Client: The target is a bacterial SRPBCC family protein: MTQRSVVHGTFTLERIYPASPERVFSAWADQKSKARWFAIVERWEILEYRLDFQVGGREIWRGGPQGETVHRNETIFRDIVPNRRIIYAYDMFVGDTRHSVSLATVLFEPHAEGTRLTFTEQGAYLDGVSDGPEGRLHGWGVLLDSLTTEVAGGLASG

The starting minibinder is: KITKEKALEKFKKAISEYEFEDKEKLIKVFEELLKTGDIKKRAKEFLKVLEKNGIERYTIAALISLAFNLYFAVKNN

Modelled complex:
């Protein structure tokens, strides 16, 4: 039986990217670009990735190690200010089990020759099965690092 | 708040955690980044050196991200 509990957490990550706010923002808005830095996970099978980037639109990611339980992220976009701000809510599942529900805020600010991106997540991490706020912070750190190579290189060969 | 010297020290420490031959080339690219900027050129140089050395892709991403965040921390001084 799953033990019922909730851990709440808030964390913020900051990265400076060597590209304009428009370039960095487009990597969140364009499905092909976001798939490269966000959806592709080494040694995992990606079963589904769809991005409807608009207020009220959804982003669906499903994947996992071959032959193992499917991981699923379901996102709904709540606020979009072009080149400046994205706010969304997202659910994370492993199999039939909800691991967390989170609100995420992404800010894009000009910074010298580049962009300062601030990612803030406010989450409810459920039933002791979730990676918790610390694990989630680590995971987003990896993703935001991958965004650097997307906006710096942008090569289709990957 | 960070100086160029401290940024260089942090970068050297981070790459010392990994085993590959062209660490001196990476350090030189980072030194040139600190001296001249030209961030698009430096990003390509970092990628070229790290990919040539067969560095795992998430490690490449982490090192390049560190380099630029250190650079901007110095500039924002």
């Amino acid at each position: 039986m799953t033990q019922r509990s909730v851990v709440h957490g808030t964390f913020t990550l900051e990265r400076i990217y060597p590209a304009s706010p428009e370039r960095v923002f487009s990597a969140w808005a364009d499905q092909k670009s976001k798939a490269r830095w966000f959806a592709i996970v080494e040694r995992w099978e990606i079963l589904e990735y769809r991005l409807d980037f608009q207020v009220g639109g959804r982003e669906i990611w499903r994947g996992g190690p071959q032959g193992e339980t499917v991981h699923r992220n379901e996102t709904i976009f709540r606020d979009i200010v072009p080149n400046r701000r994205i706010i969304y809510a997202y659910d994370m599942f492993v199999g039939d089990t909800r691991h967390s529900v989170s609100l995420a805020t992404v800010l894009f600010e000009p910074h010298a020759e580049g962009t300062r991106l601030t990612f803030t997540e406010q989450g409810a991490y459920l039933d002791g099965v979730s990676d918790g706020p610390e694990g989630r912070l680590h995971g987003w750190g990896v993703l935001l690092d991958s965004l650097t190579t997307e906006v710096a290189g942008g090569l289709a060969s990957g | 708040k960070i100086t160029k010297e401290k940024a260089l020290e942090k970068f050297k420490k981070a790459i010392s955690e990994y085993e590959f031959e062209d660490k001196e080339k990476l350090i030189k690219v980072f030194e040139e980044l600190l001296k001249t900027g030209d961030i698009k050129k430096r990003a390509k140089e970092f990628l070229k050196v790290l990919e040539k050395n067969g560095i795992e892709r998430y490690t490449i991403a982490a090192l390049i991200s560190l380099a630029f965040n250190l650079y901007f921390a110095v500039k924002n001084n």

Consultant: All structures and outcomes here are predictions from a structural model, plausible but not verified by experiment.

Client: What does L47F+S65I do?

Consultant: It ranks worse. It enlarges the binder's Leu47 in helix 3 and makes Ser65 in helix 4 hydrophobic. Neither version docks reliably, so contacts offer no explanation.

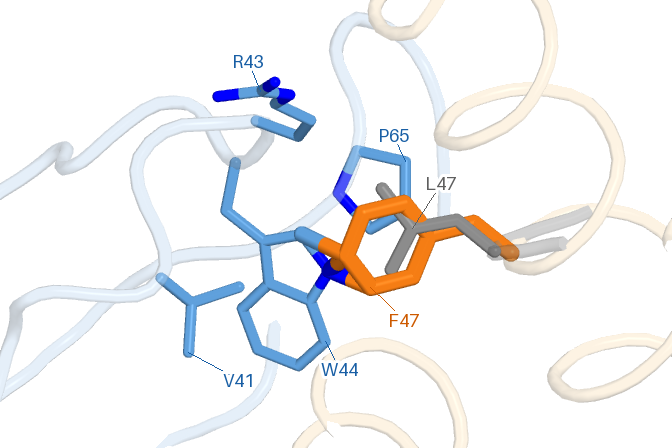
L47F near target Val41, Arg43, Trp44 and Pro65, with the old binder overlaid on the new pose (old side chain gray, new orange, target blue). Only one of the repeated predictions is pictured each time, with dashes for its possible hydrogen bonds; a bond that most other predictions lack is treated as absent in the text.

Client: And F72W, in helix 4?

Consultant: It underperforms in silico. The ring grows larger, but the binder's placement remains uncertain.

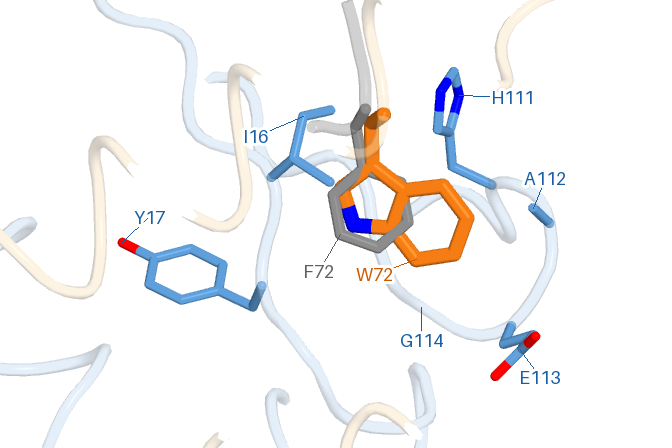
F72W near target Ile16, Tyr17 and His111.

Client: How about L47H+F68Y?

Consultant: This mutant is predicted to be damaging. It adds polarity to helices 3 and 4, with no dependable interface to show why that hurts.

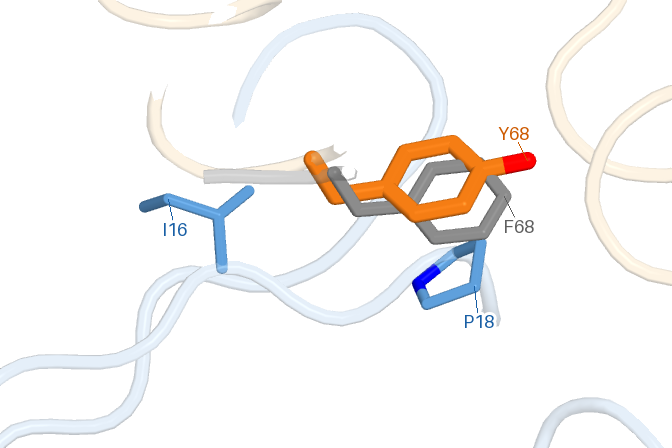
F68Y near target Ile16 and Pro18.

Client: What about Y58P+F72Y?

Consultant: It ranks worse, and docking is still unresolved. Proline could disturb helix 4, but its effect cannot be separated from that of the hydroxyl added at 72.

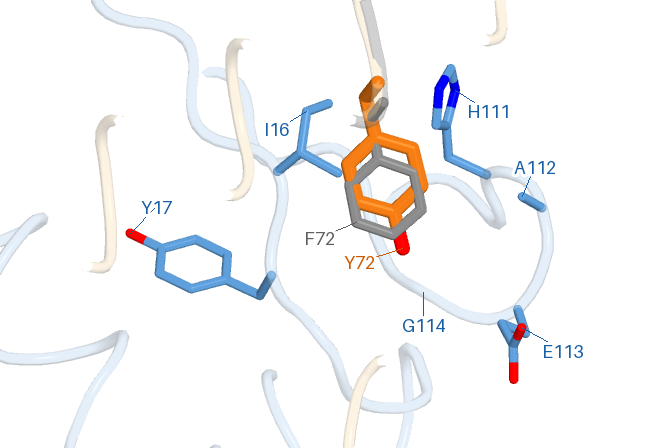
F72Y near target Ile16, His111 and Glu113.

Client: And D38E?

Consultant: It is predicted to be tolerated. This loop residue lengthens and keeps its charge, with no clear binding mode either way. The parent sequence stays as it is.

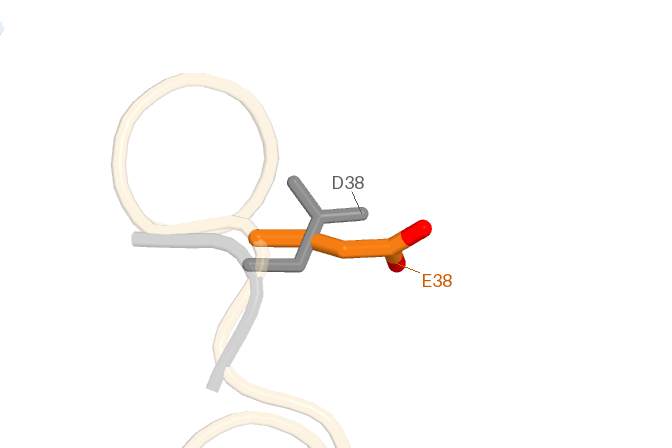
D38E, with no target residue close enough to draw.

Client: How does Y58I fare?

Consultant: It ranks about the same and is not kept. A branched side chain replaces the ring in helix 4, and the binder remains unsettled.

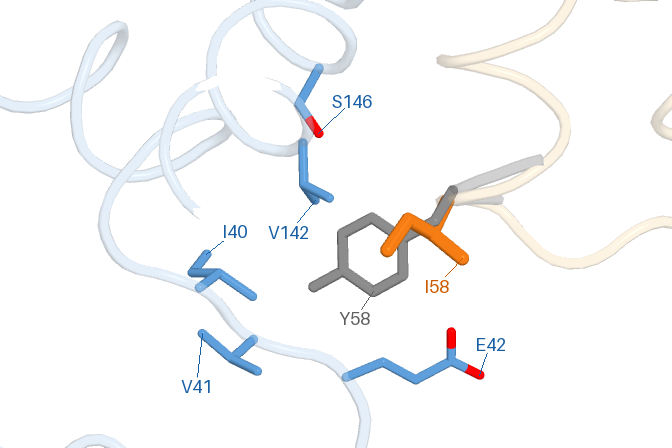
Y58I near target Val41, Glu42 and Val142.

Client: What happens with A61S?

Consultant: It outperforms in silico and becomes the parent sequence. The binder now takes a defined position, with Ser61 in helix 4 resting against Asp145 and hydrogen-bonding to Thr149, both on a target helix. A small hydroxyl probably suits this polar patch by supplying a bond that alanine's methyl cannot.

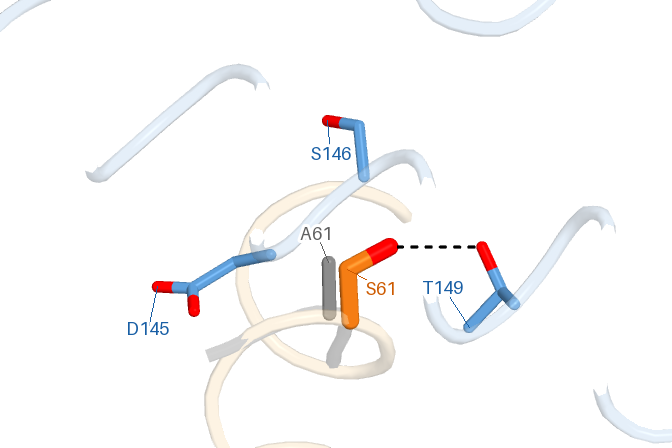
A61S near target Asp145, Ser146 and Thr149.

Client: And I64N+F68Y?

Consultant: The pair is predicted to be damaging. In the parent sequence, Ile64 lies against the target's Thr148 and Phe68 against its Pro18. With both made more polar, the docking becomes unreliable. These sites may prefer nonpolar contact, though either substitution could be responsible.

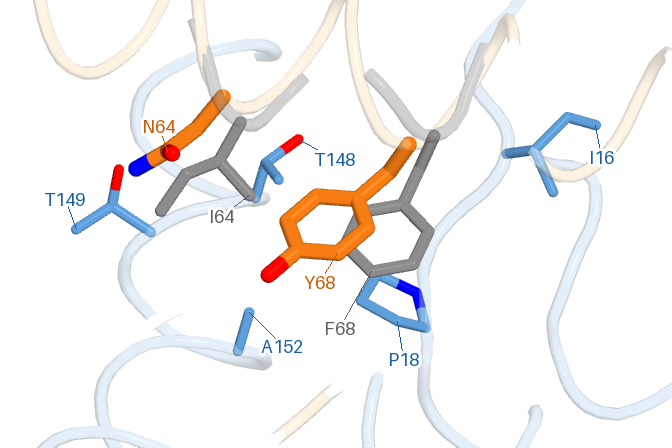
I64N+F68Y near target Ile16, Pro18 and Thr148.

Client: What does R57L do?

Consultant: It underperforms in silico. Arg57 in helix 4 hydrogen-bonds to the backbone of the target's Ile40. Leucine's side chain cannot, and the binder loses its defined placement, suggesting that arginine helps anchor it.

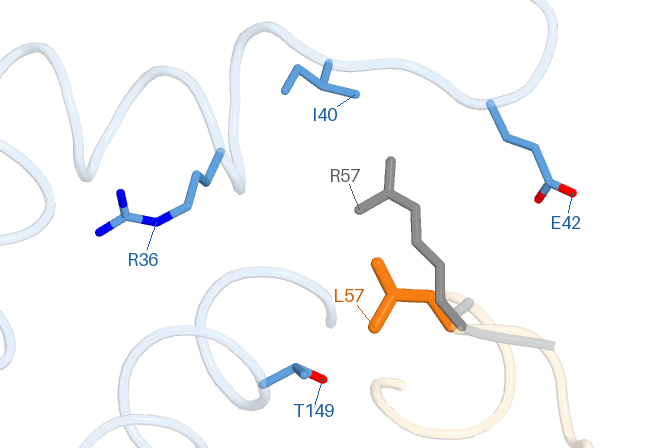
R57L near target Arg36, Ile40 and Glu42.

Client: How about I39K+I64L?

Consultant: It ranks far better, and both substitutions carry forward. Lys39 in helix 3 keeps isoleucine's contact with the target's Pro18 and adds a salt bridge to Glu113. Lysine suits a proline beside an acid, having a hydrocarbon stem and a positive tip. Leu64 keeps the contact with target Thr148 and also reaches Thr149. Either change, or both, may account for the gain.

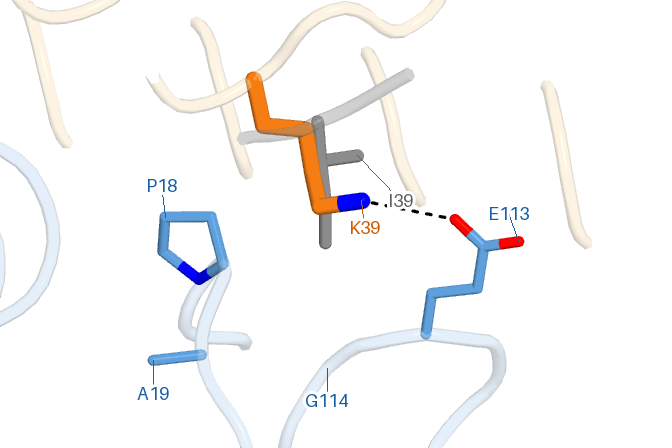
I39K near target Pro18 and Glu113.

Client: And S65H+F72I?

Consultant: This one ranks far worse. Ser65 hydrogen-bonds to the target's Asp145 and touches Thr148, whereas histidine bonds to Arg15, still touching Asp145. Phe72 nestles among target Ile16, Tyr17, Pro18, His111, Ala112 and Gly114, while isoleucine meets only Ile16 and Glu113. The binder shifts, and its Asn69 and Asn76 lose their hydrogen bonds. Extra bulk at 65, a poorly filled site at 72, or both could be the cause.

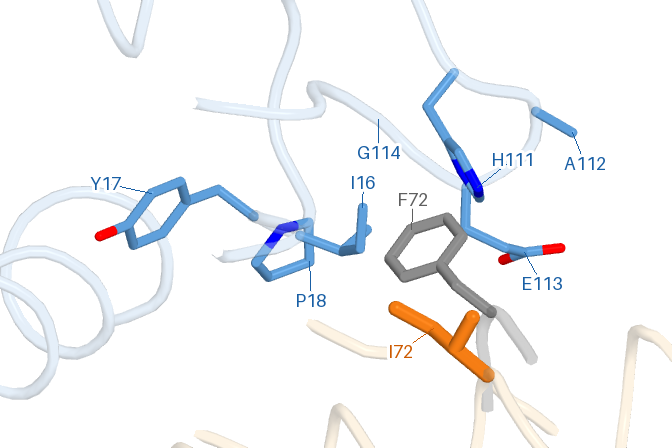
F72I near target Ile16, Pro18, His111 and Glu113.

Client: What about N69D+N76Q?

Consultant: It is predicted to be tolerated, but is not kept. In helix 4, Asn69 hydrogen-bonds to the target's Ile16 backbone and Asn76 to His111. Asp69 only grazes Ile16 and Gln76 has no lasting partner, while the binder's Lys39 gains contact with Glu113. Those hydrogen bonds seem dispensable, or their loss is offset.

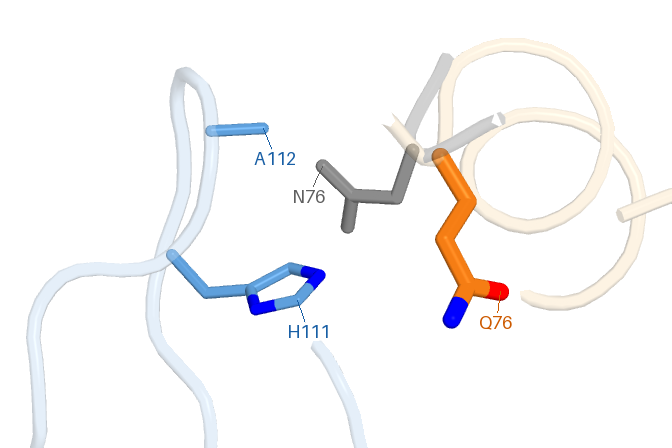
N76Q near target His111 and Ala112.

Client: And N69E alone?

Consultant: It is predicted to be advantageous and joins the parent sequence. Glu69 gives up the bond to the target's Ile16 backbone without finding another partner, and the binder's Asn76 stops leaning on His111. The contacts do not explain the gain, though glutamate generally favors a helix more than asparagine does.

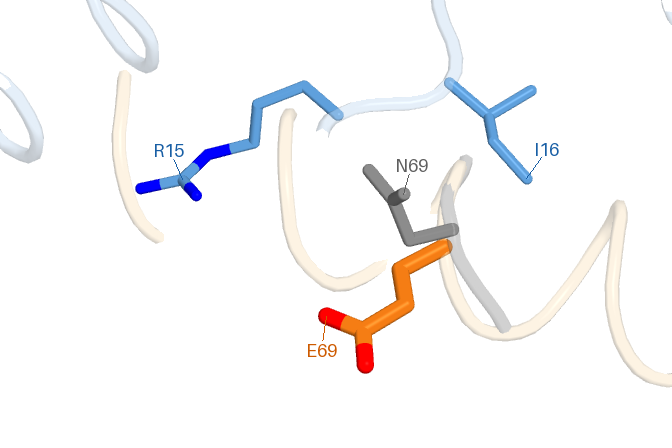
N69E near target Arg15 and Ile16.

Client: How does R42A+G54P fare?

Consultant: It outperforms in silico, so both are kept. Binder position 42 in helix 3 has no stable target contact before or after, and the loop's new Pro54 only brushes the target's Glu42.

Elsewhere, the binder's Lys40 gains contact with Ala156 and a hydrogen bond to the Gly158 backbone, and its Ala43 meets Leu155. Its Glu56 is no longer close to the like-charged Glu42, while Leu47 leaves Thr149 and Arg57 loses a bond to the Arg36 backbone. The effect looks indirect, perhaps a reseating of helix 3.

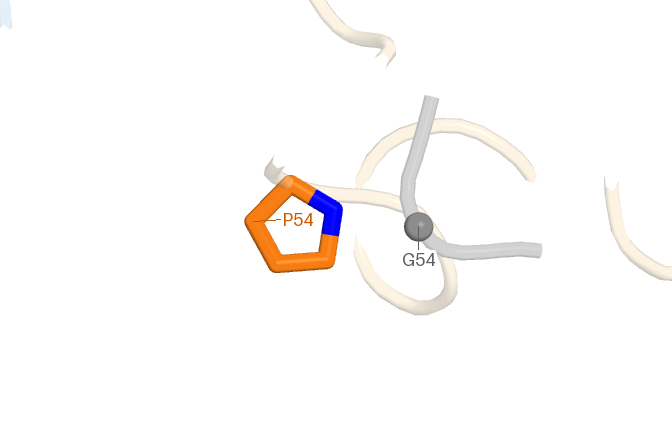
G54P, with the old binder overlaid on the new pose and no target residue close enough to draw.

Client: What happens with Y58F?

Consultant: It ranks far worse. Tyr58 lies against the target's Val142, and phenylalanine keeps that contact while also meeting Glu42. The binder shifts, losing the hydrogen bond from its Ser65 to Thr148 and the contact of its Phe72 with His111. The hydroxyl seems to matter in this arrangement, although no bond of its own explains why, and isoleucine was tolerated before the binder had settled.

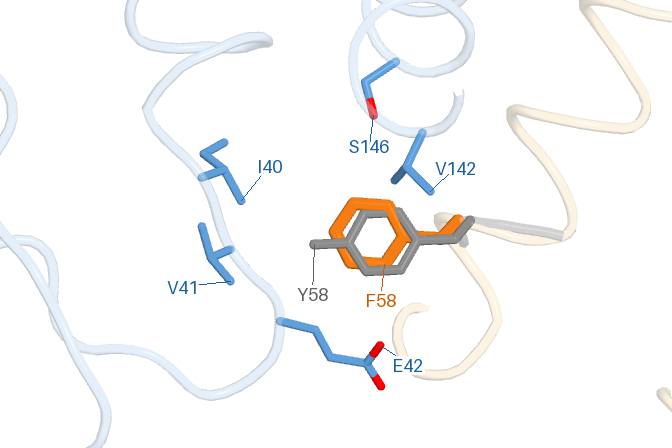
Y58F near target Val41, Glu42 and Val142.

Client: And P54E?

Consultant: It underperforms in silico. Glu54 loses proline's faint contact with the target's Glu42, and the binder's Glu56 again sits near that acid. Arg57 regains its bond to the Arg36 backbone and Ser65 touches Asp145, but helix 3 loses contacts with target Ala152, Leu155 and Ala156. This partly undoes the earlier rearrangement, suggesting that proline's rigidity helps position the binder.

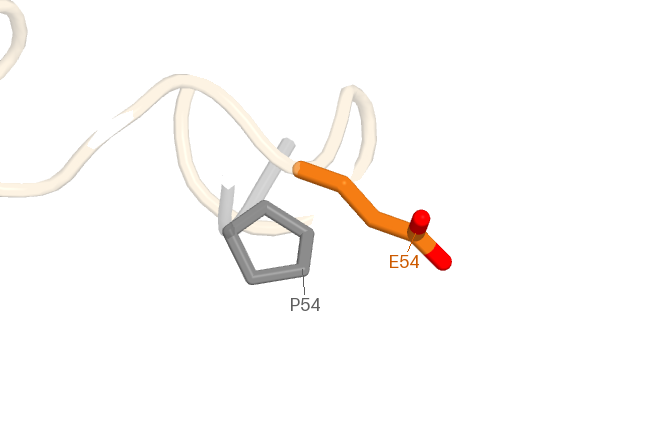
P54E, with the old binder overlaid on the new pose and no target residue close enough to draw.

Client: What about K39E+L47R?

Consultant: It is predicted to be highly damaging. Glu39 loses the salt bridge to the target's Glu113 and only skims Pro18 and Gly153. Arg47 trades leucine's nonpolar contact with Ala152 for hydrogen bonds to the Thr149 and Ala152 backbone.

The binder shifts: its Phe68 gains Ala152 and its Asn76 bonds to Glu113, but Lys40 and Ala43 lose their hold on Leu155, Ala156 and Gly158. Charge reversal and a bulky charge on a nonpolar patch are both plausible causes.

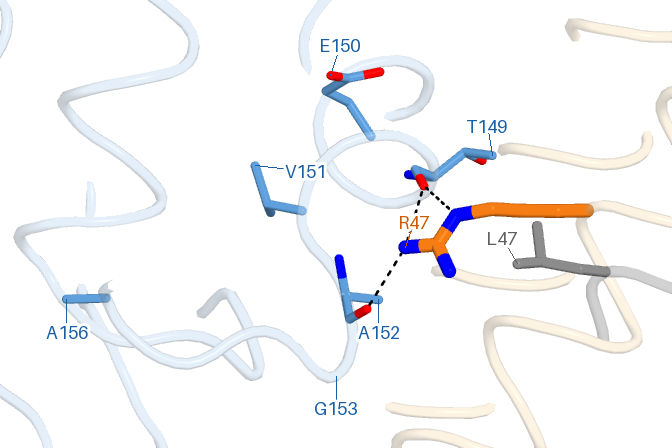
L47R near target Thr149, Ala152 and Ala156.

Client: Which design is best overall?

Consultant: The one carrying I39K+R42A+G54P+A61S+I64L+N69E. It ranks far better than the start and has a confidently predicted interface.

Its sequence is: KITKEKALEKFKKAISEYEFEDKEKLIKVFEELLKTGDKKKAAKEFLKVLEKNPIERYTISALLSLAFELYFAVKNN

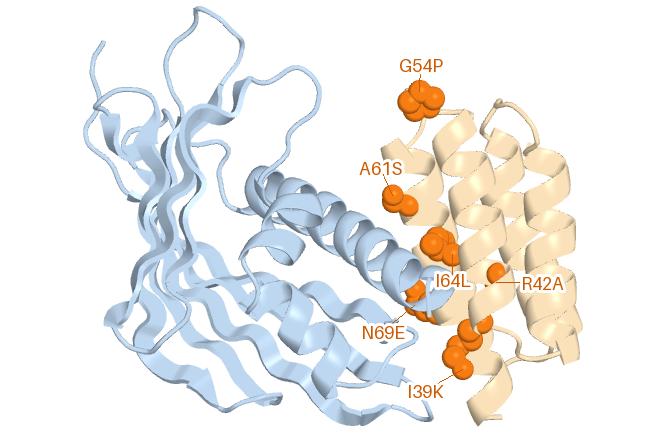
The final complex, with the target pale blue, the binder pale orange and the substituted side chains as orange spheres.

Client: So what does this target want from a binder?

Consultant: Along the target's helix, the predictions favor small hydroxyl side chains at binder positions 61 and 65, bonding to Asp145, Thr148 and Thr149. They also favor leucine at 64 against Thr148 and tyrosine at 58 against Val142. Binder Ala43, Leu47, Lys40 and Lys44 cover the nonpolar stretch of Ala152, Leu155 and Ala156.

On the neighboring strands and loops, they favor phenylalanine at 68 against Pro18, and at 72 among Ile16, Pro18 and His111 through Gly114. Positive charges meet the target's acids: Lys39 and Lys75 pair with Glu113, and Arg57 with Glu42. Proline at 54 and glutamate at 69 appear to help indirectly.

The predictions argue against leucine at 57, phenylalanine at 58, glutamate at 54 and tryptophan at 72. Less certainly, since these come only in pairs, they also disfavor an acid at 39, larger side chains at 47 or 65, added polarity at 64 or 68, and losing the ring at 72.